The starting design is an 87-residue minibinder directed against methylated-DNA--[protein]-cysteine S-methyltransferase from Thermodesulfatator, possibly a single domain of it. The structures and binding effects described here may be plausible, but they are computed, not measured.

Target sequence: MKFFKGHFSCGGLFFTALLDREGRLWHLNFKAFPEASFLRRLKRHFSSVEFTAAPASLLASLEKEIASYLTGRNKVPNFPYVLLGTPFERQVWQAASQVPYGEVRSYGWLARTIGRPRAYRAVGQALARNPVPILVPCHRIVGTRGLTGFSQGLAIKRRLLQLEGALSQ

Starting binder sequence: NEKKEKFEKFKAEMKKKMAKKLDKMKKTHKKNGSFAELFKEMEKYIEEEFEKAKDEFDTKDFLDFKLDVQIEMYDRLEKFEEKLEKQ

A model of the two together, with the target as the first chain:
């Protein structure tokens, strides 16, 4: 499997993106490198994995969507993506995508929404494995005692919620 | 068999090179230095060293090993970053 790999900066954050040859986003990481755990996921699913530099125009279109969201101009960032995960994980990520900009829901709400009302810990684990944060808004799923469970760090989750007006100081 | 032994030797030597490079990069990394530049340097080193051996081995085996090295190096760098952020 051949992936494009690219980097961009916006909003004071650095991103690494993995895209397929059709231009669909498979991974977005808030670091200067792909997440090692996601690379392990790729290795389990493909007999071989290769990275090449992403076309500048493709990266620019992704960067534009992410930057528009981070500046508050665009409340519904839109970019084609692929969700690599188990059927359960995809159900969790699809349910998280139902939460509107500026709103939050509990882990319990998500568990009930997918018909698995007792699966709070499994839901949290699935959200931590979200391959495309921002586009799948896992930051909008919060614990009953405040901000808990974070794939990209509590500081980033807090920033995204504050941007959306879903979290006061 | 000869090809397998050559590839095993290549893998062992490459693992040593990568560990040595990473240790050197950690020792020279300034407390306020950019992790983005650190990771870019490691990526460049991996690409350059693997390019030297391109086409010497079975393509599938070569790419699989390269991915193993990338996973290991990024995992170690993630842990290094986490340690420094806690200080």
């Amino acid at each position: 499997m051949k992936f494009f790999k690219g980097h961009f900066s916006c909003g004071g954050l650095f991103f690494t993106a993995l895209l397929d040859r059709e231009g669909r986003l498979w991974h977005l990481n808030f670091k200067a490198f792909p997440e090692a755990s996601f690379l392990r996921r790729l290795k389990r699913h493909f007999s071989s994995v290769e990275f090449t530099a992403a076309p500048a125009s493709l990266l620019a279109s992704l960067e534009k969507e992410i930057a528009s969201y981070l500046t508050g101009r665009n409340k519904v960032p839109n970019f084609p993506y692929v969700l690599l995960g188990t059927p359960f994980e995809r159900q969790v990520w699809q349910a998280a995508s139902q939460v509107p900009y500026g709103e939050v829901r509990s882990y319990g709400w998500l568990a009930r929404t997918i018909g698995r009302p007792r699966a709070y810990r499994a839901v949290g684990q699935a959200l931590a494995r979200n391959p495309v944060p921002i586009l799948v808004p896992c930051h909008r799923i919060v614990g009953t005692r405040g901000l808990t469970g974070f794939s990209q760090g509590l500081a980033i989750k807090r920033r995204l919620l504050q941007l959306e007006g879903a979290l006061s100081q | 068999n000869e090809k397998k032994e050559k590839f095993e030797k290549f893998k062992a030597e490459m693992k040593k090179k990568m560990a040595k490079k990473l240790d050197k990069m950690k020792k020279t990394h300034k407390k306020n230095g950019s992790f983005a530049e650190l990771f870019k340097e490691m990526e460049k080193y991996i690409e350059e060293e693997f390019e030297k051996a391109k086409d010497e081995f079975d393509t599938k085996d070569f790419l699989d090993f390269k991915l193993d090295v990338q996973i290991e190096m990024y995992d170690r760098l993630e842990k290094f970053e986490e340690k420094l952020e806690k200080q």

Helix 3 of the binder supplies most of the interface. Its Leu67, Ile71 and Tyr74 gather around target Leu39, a helical residue in a hydrophobic patch that extends to Val49 and Phe51 on a strand and to Phe33 and Pro34 in a loop. Binder Asp68, Asp75 and Glu81 form salt bridges with target Lys43, Arg40 and Lys31, respectively. From binder helix 2, Phe39 meets target Ala32 and Phe33, Lys40 rests against target Phe14, and Glu43 pairs with target Lys5. Each variant is compared with the parent sequence, meaning the best design up to that point.

## Variant 1: Y74M

Binder Tyr74, on helix 3, lies against target Phe33, Pro34 and Leu39. Replacing it with methionine is predicted to destabilize the complex strongly, and tyrosine stays. Met74 retains only the contact with target Phe33, suggesting that a narrow, flexible chain cannot span the loop and helix as the ring does.

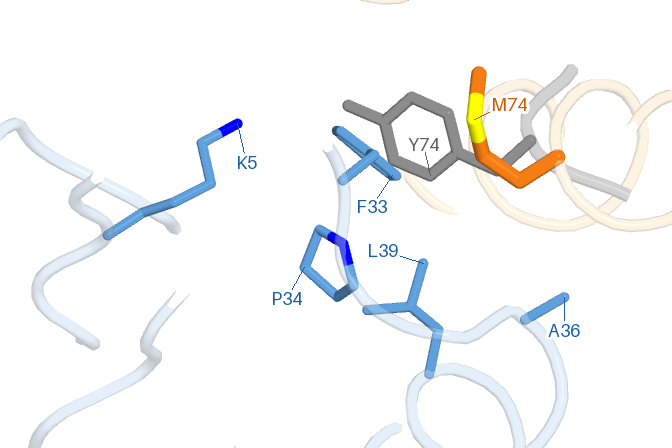
Y74M near target Phe33, Pro34 and Leu39, with the old side chain in gray, the new one in orange and target residues in blue. Dashes in these pictures mark polar contacts in a single prediction; the text goes by what most predictions agree on, which may be fewer bonds.

## Variant 2: K60V

Valine replaces Lys60 of binder helix 3, which contacts target Ser47. The variant ranks about the same, so the parent sequence is kept. Val60 only grazes target Ser47 and Ser48, which suggests that neither the charge nor the reach of lysine is essential here.

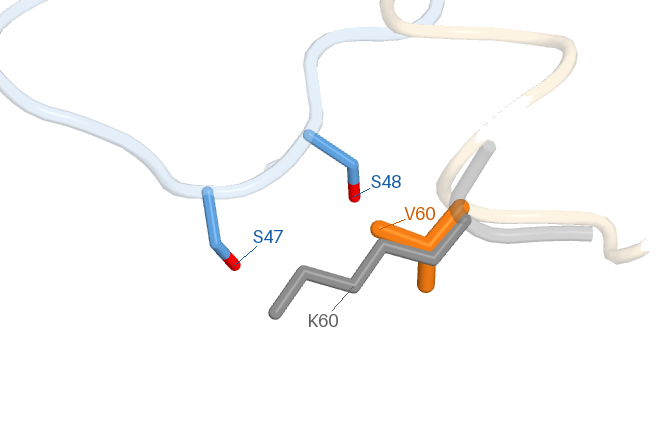
K60V beside target Ser47 and Ser48.

## Variant 3: I71Q

Ile71 of binder helix 3, which sits against Leu39 and Arg40 of the target helix, becomes glutamine. The predicted effect is strongly negative, and the substitution is discarded. The variant cannot be placed reliably on the target, so its contacts are unknown. A polar amide is probably a poor cover for the nonpolar surface of target Leu39.

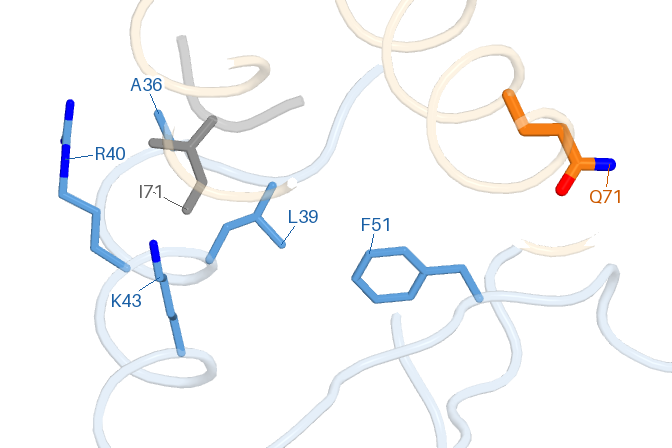
I71Q superimposed on the parent pose, with target Leu39, Arg40 and Lys43.

## Variant 4: L63K

This substitution puts lysine in place of Leu63, a residue of binder helix 3 that rests on Glu50 of the target strand. It ranks far worse and is not retained. Lys63 keeps that contact and adds a salt bridge to the glutamate, while binder Lys21, Leu77 and Glu78 gain contacts with the target loop. However, binder Phe39, Glu43 and Lys60 lose target Phe33, Lys5 and Ser47, respectively. The new charge pair apparently does not compensate for the disturbance elsewhere.

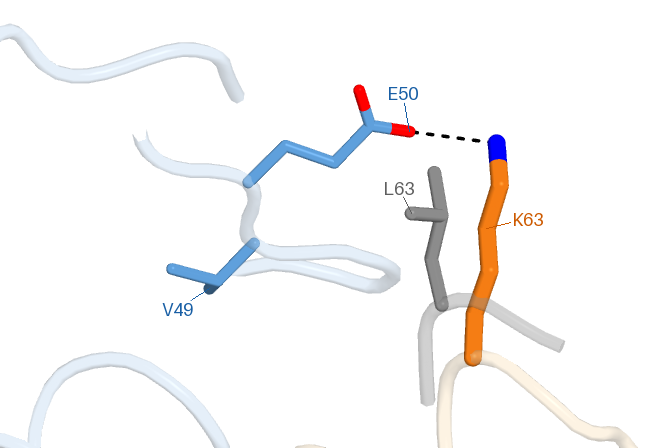
L63K next to target Val49 and Glu50.

## Variant 5: A36N

Binder Ala36, on helix 2, makes only marginal contact with target Ala32 and is changed to asparagine. The substitution is predicted to stabilize the complex and enters the parent sequence. Asn36 lies against target Phe14 and Ala32 and hydrogen bonds to the backbone of the latter. The gain plausibly reflects both longer reach and an amide suited to the exposed backbone of a loop.

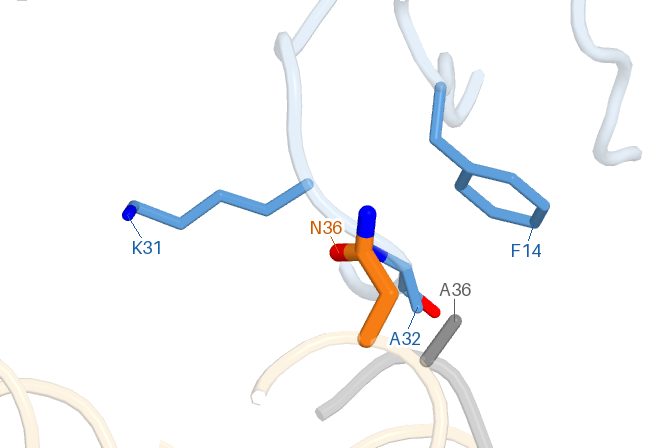
A36N with target Phe14, Lys31 and Ala32.

## Variant 6: L67Y

Tyrosine is introduced at Leu67 of binder helix 3, which nestles among target Leu39, Lys43 and Val49. The variant ranks far worse, leaving the parent sequence unchanged. No dependable binding arrangement emerges. The space between the target helix and strand may be unable to accept a long, rigid ring with a polar tip.

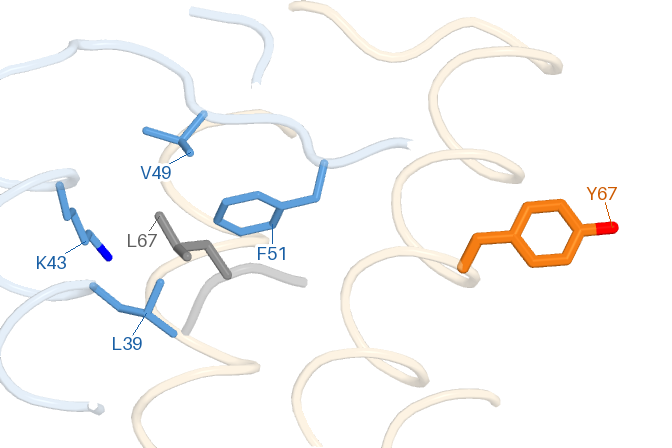
L67Y overlaid on the parent pose, among target Leu39, Lys43, Val49 and Phe51.

## Variant 7: Y74Q

Glutamine replaces binder Tyr74, whose ring covers target Phe33, Pro34 and Leu39. A large destabilization is predicted, and tyrosine is kept. The binder's placement is too uncertain for contacts to be assigned. As with methionine, loss of the broad ring is a likely cause, perhaps compounded by setting an amide against hydrophobic residues.

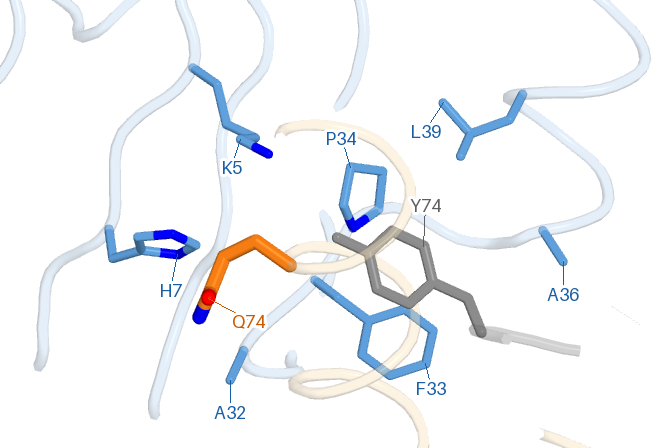
Y74Q mapped onto the parent pose, near target Phe33, Pro34 and Leu39.

## Variant 8: E78Y

Glu78 of binder helix 3 touches target Phe33 and hydrogen bonds to the backbone of target Ala36. With tyrosine in its place, the predicted effect is negative and the variant is dropped. Tyr78 makes neither interaction and leans on target Lys31 instead. A carboxylate is a good acceptor for a backbone amide, and the new ring contact seems an inadequate replacement.

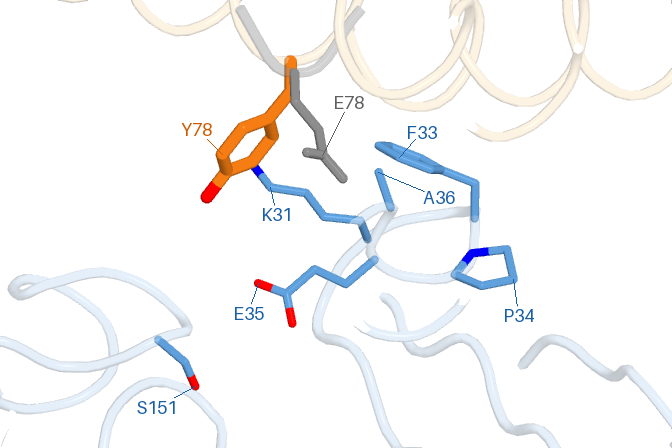
E78Y alongside target Lys31, Phe33 and Ala36.

## Variant 9: L63Q

Binder Leu63, in contact with target Glu50, is changed to glutamine. This is predicted to destabilize the complex greatly, so leucine remains. Gln63 still meets the glutamate, but the binder shifts: its Asn36 loses packing against target Phe14 and Ala32, and its Phe39 leaves target Phe33. Together with L63K, this suggests that leucine helps seat the binder in a way that longer, polar side chains do not.

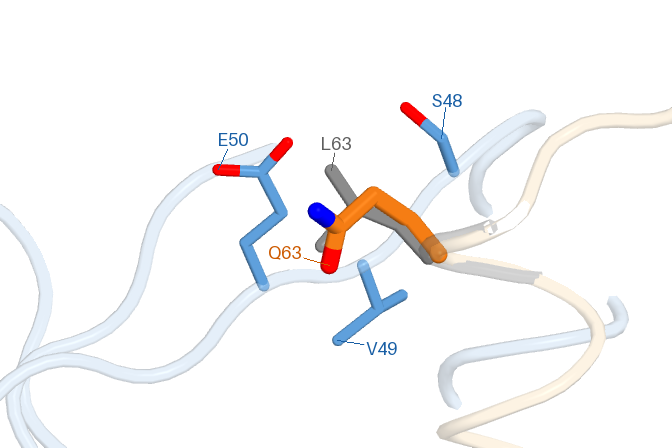
L63Q beside target Ser48, Val49 and Glu50.

## Variant 10: L67I

Binder Leu67, which contacts target Leu39, Lys43 and Val49, is exchanged for its isomer isoleucine. The result ranks worse and is not carried forward. Ile67 touches target Lys43 and Phe51 but misses Leu39 and Val49. Since size and hydrophobicity hardly change, the position of the branch is the likely cause.

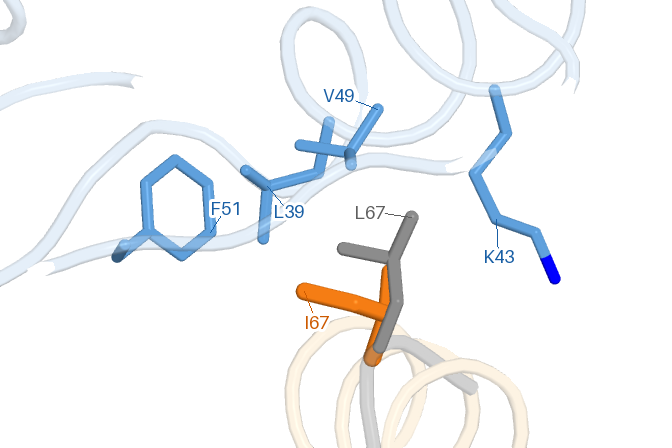
L67I among target Leu39, Lys43, Val49 and Phe51.

## Variant 11: E81F

Phenylalanine replaces Glu81 of binder helix 3, the salt-bridge partner of target Lys31. The predicted effect is negative, and glutamate is retained. Phe81 finds no lasting partner on the target, so the substitution appears to give up a charge pair without burying the ring in return.

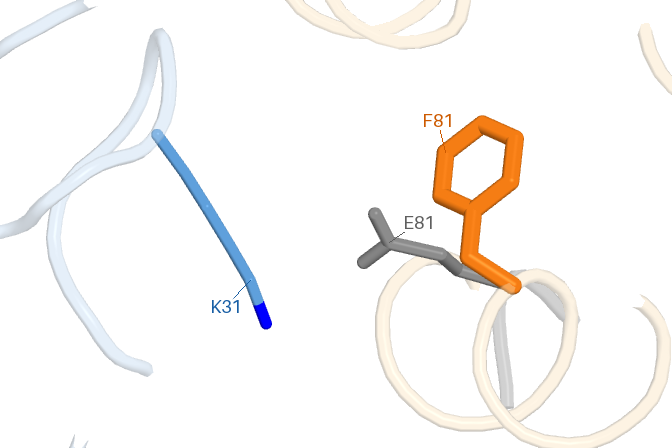
E81F with target Lys31.

## Variant 12: Y74W

Binder Tyr74, set against target Phe33, Pro34 and Leu39, is enlarged to tryptophan. This variant ranks worse than the parent sequence and is set aside. Trp74 contacts Ala36 and Leu39 on the target helix but leaves the loop, and binder Glu43 loses a hydrogen bond to target His7. The larger ring seems to offer useful surface in a shape that fits less well.

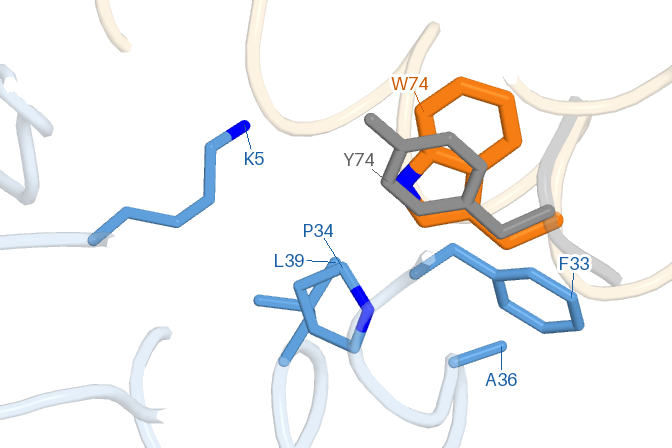
Y74W near target Phe33, Pro34, Ala36 and Leu39.

## Variant 13: Q70M

Gln70 of binder helix 3, which lies against target Phe51, becomes methionine. The predicted effect is positive, and the parent sequence now carries A36N/Q70M. Met70 keeps the contact with target Phe51 and also reaches target Leu39. A flexible, nonpolar chain of similar length probably suits this hydrophobic patch better than an amide, which must shed water to be buried.

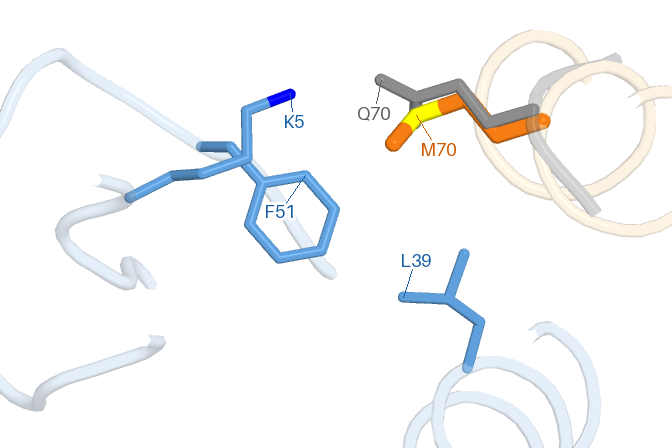
Q70M with target Lys5, Leu39 and Phe51.

## Variant 14: K60N

Asparagine replaces binder Lys60, which in this parent only brushes target Ser47 and Ser48. The substitution is predicted to destabilize the complex and is rejected. Asn60 makes a glancing contact with target Ser48, a difference that does little to explain the result. Asparagine's low helix propensity could contribute, although valine is also a modest helix former and was tolerated in the starting design.

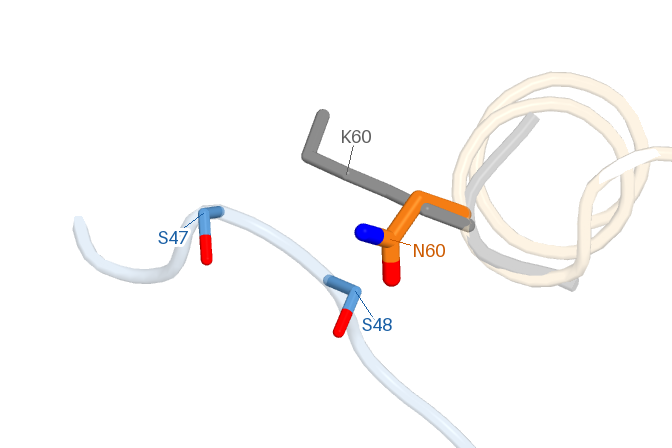
K60N next to target Ser47 and Ser48.

## Variant 15: M73I

Met73 of binder helix 3, which has no persistent contact with the target, is changed to isoleucine. The variant ranks better and becomes the parent sequence. Ile73 does not engage the target either. Elsewhere, binder Phe39 gains target Lys31 and binder Leu77 gains target Phe33, while binder Asn36 loses its packing and hydrogen bond with target Ala32. The benefit is presumably indirect, perhaps arising from how the binder helices fit together.

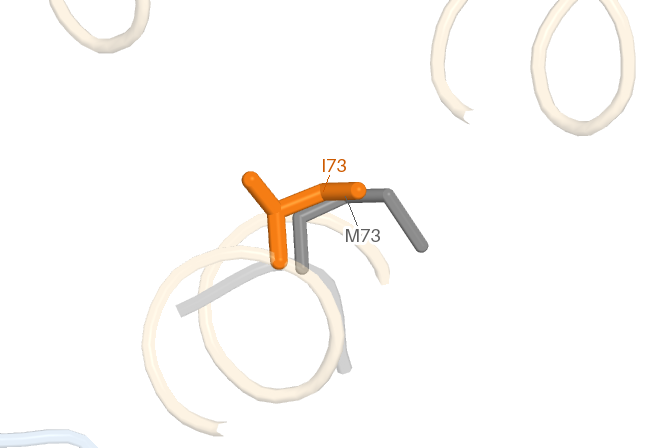
M73I, with no target residue near enough to be shown.

## Variant 16: I71M

Methionine takes the place of binder Ile71, which contacts target Leu39 and Arg40. The predicted effect is negative and large, so isoleucine stays. The modelled complex is too uncertain to interpret. Since both glutamine and nonpolar methionine fare poorly, this position probably depends on the compact, branched shape of isoleucine as well as its hydrophobicity.

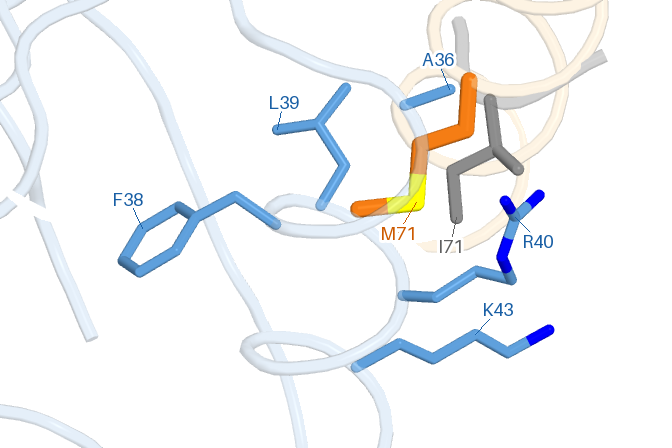
I71M superimposed on the parent pose, with target Ala36, Leu39, Arg40 and Lys43.

## Variant 17: Y74F

This substitution removes the hydroxyl from binder Tyr74, the residue covering target Phe33, Pro34 and Leu39. It ranks far worse and is not adopted. Phe74 holds target Phe33 and Leu39 but loses Pro34. Binder Phe39 and Leu77 give up their recently gained contacts, while binder Asn36 and Lys60 return to target Ala32 and Ser47. The hydroxyl may help position the ring, but no hydrogen bond to the target is evident for it, and the contacts do not fully explain so large a penalty.

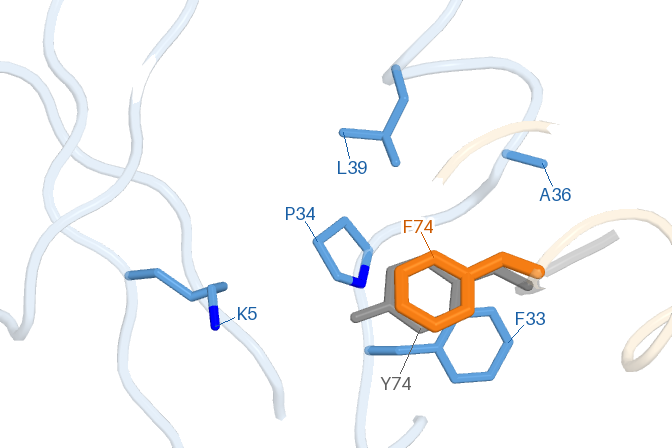
Y74F beside target Lys5, Phe33, Pro34 and Leu39.

## Variant 18: L67F

Binder Leu67, surrounded by target Leu39, Lys43, Val49 and Phe51, is replaced with phenylalanine. Strong destabilization is predicted, and leucine is kept. Phe67 has the same neighbors, but contacts along binder helix 2 change. Its Phe39, Lys40 and Glu47 lose target Lys31, Phe14 and Lys5, respectively, while its Phe35 and Asn36 gain target Phe33 and Ala32. As may be true of tyrosine, the ring seems too bulky to fit without disturbing the rest of the interface.

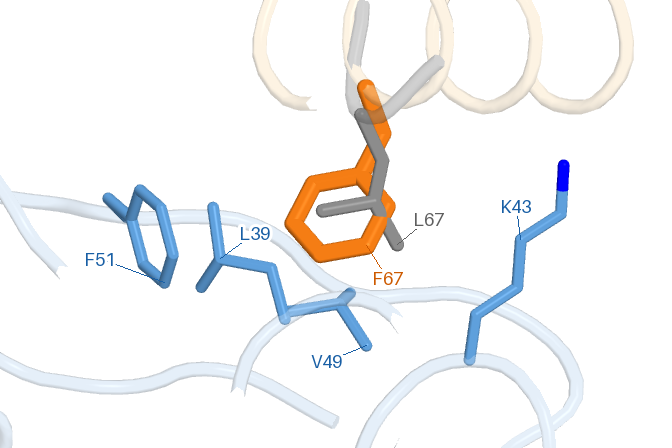
L67F among target Leu39, Lys43, Val49 and Phe51.

## Final design and target preferences

The best design carries A36N/Q70M/M73I. It ranks far better than the starting design, and its interface is predicted with confidence.

Final binder sequence: NEKKEKFEKFKAEMKKKMAKKLDKMKKTHKKNGSFNELFKEMEKYIEEEFEKAKDEFDTKDFLDFKLDVMIEIYDRLEKFEEKLEKQ

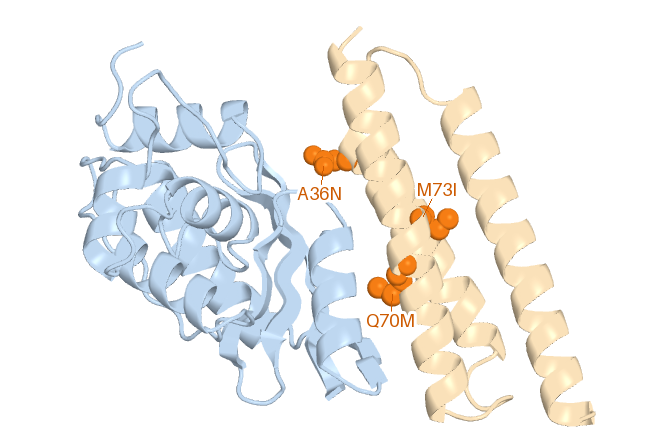
The final complex, with the target in pale blue, the binder in pale orange and the A36N/Q70M/M73I side chains as orange spheres.

The predictions favor a binder helix that covers the patch around target Leu39 with closely fitted side chains: leucine at binder position 67, isoleucine at 71 and tyrosine at 74. Even conservative replacements rank worse at these positions. Methionine at binder position 70 extends the nonpolar surface across target Leu39 and Phe51, and leucine is preferred to lysine or glutamine at 63, although it faces a glutamate.

Around this core, the favored design uses acidic residues. Binder Glu78 hydrogen bonds to the target backbone and binder Glu81 pairs with target Lys31, and the aromatic replacement tried at each is disfavored. The modelled salt bridges from binder Asp68 and Asp75 to target Lys43 and Arg40, and from binder Glu43 and Glu47 to target Lys5, fit this pattern but are not tested directly. Asparagine is preferred to alanine at binder position 36, beside target Phe14, and isoleucine to methionine at 73, which makes no direct contact. The predictions argue against polar or reshaped side chains in the core, aromatic rings at binder position 67, and local gains that come at the expense of the wider interface.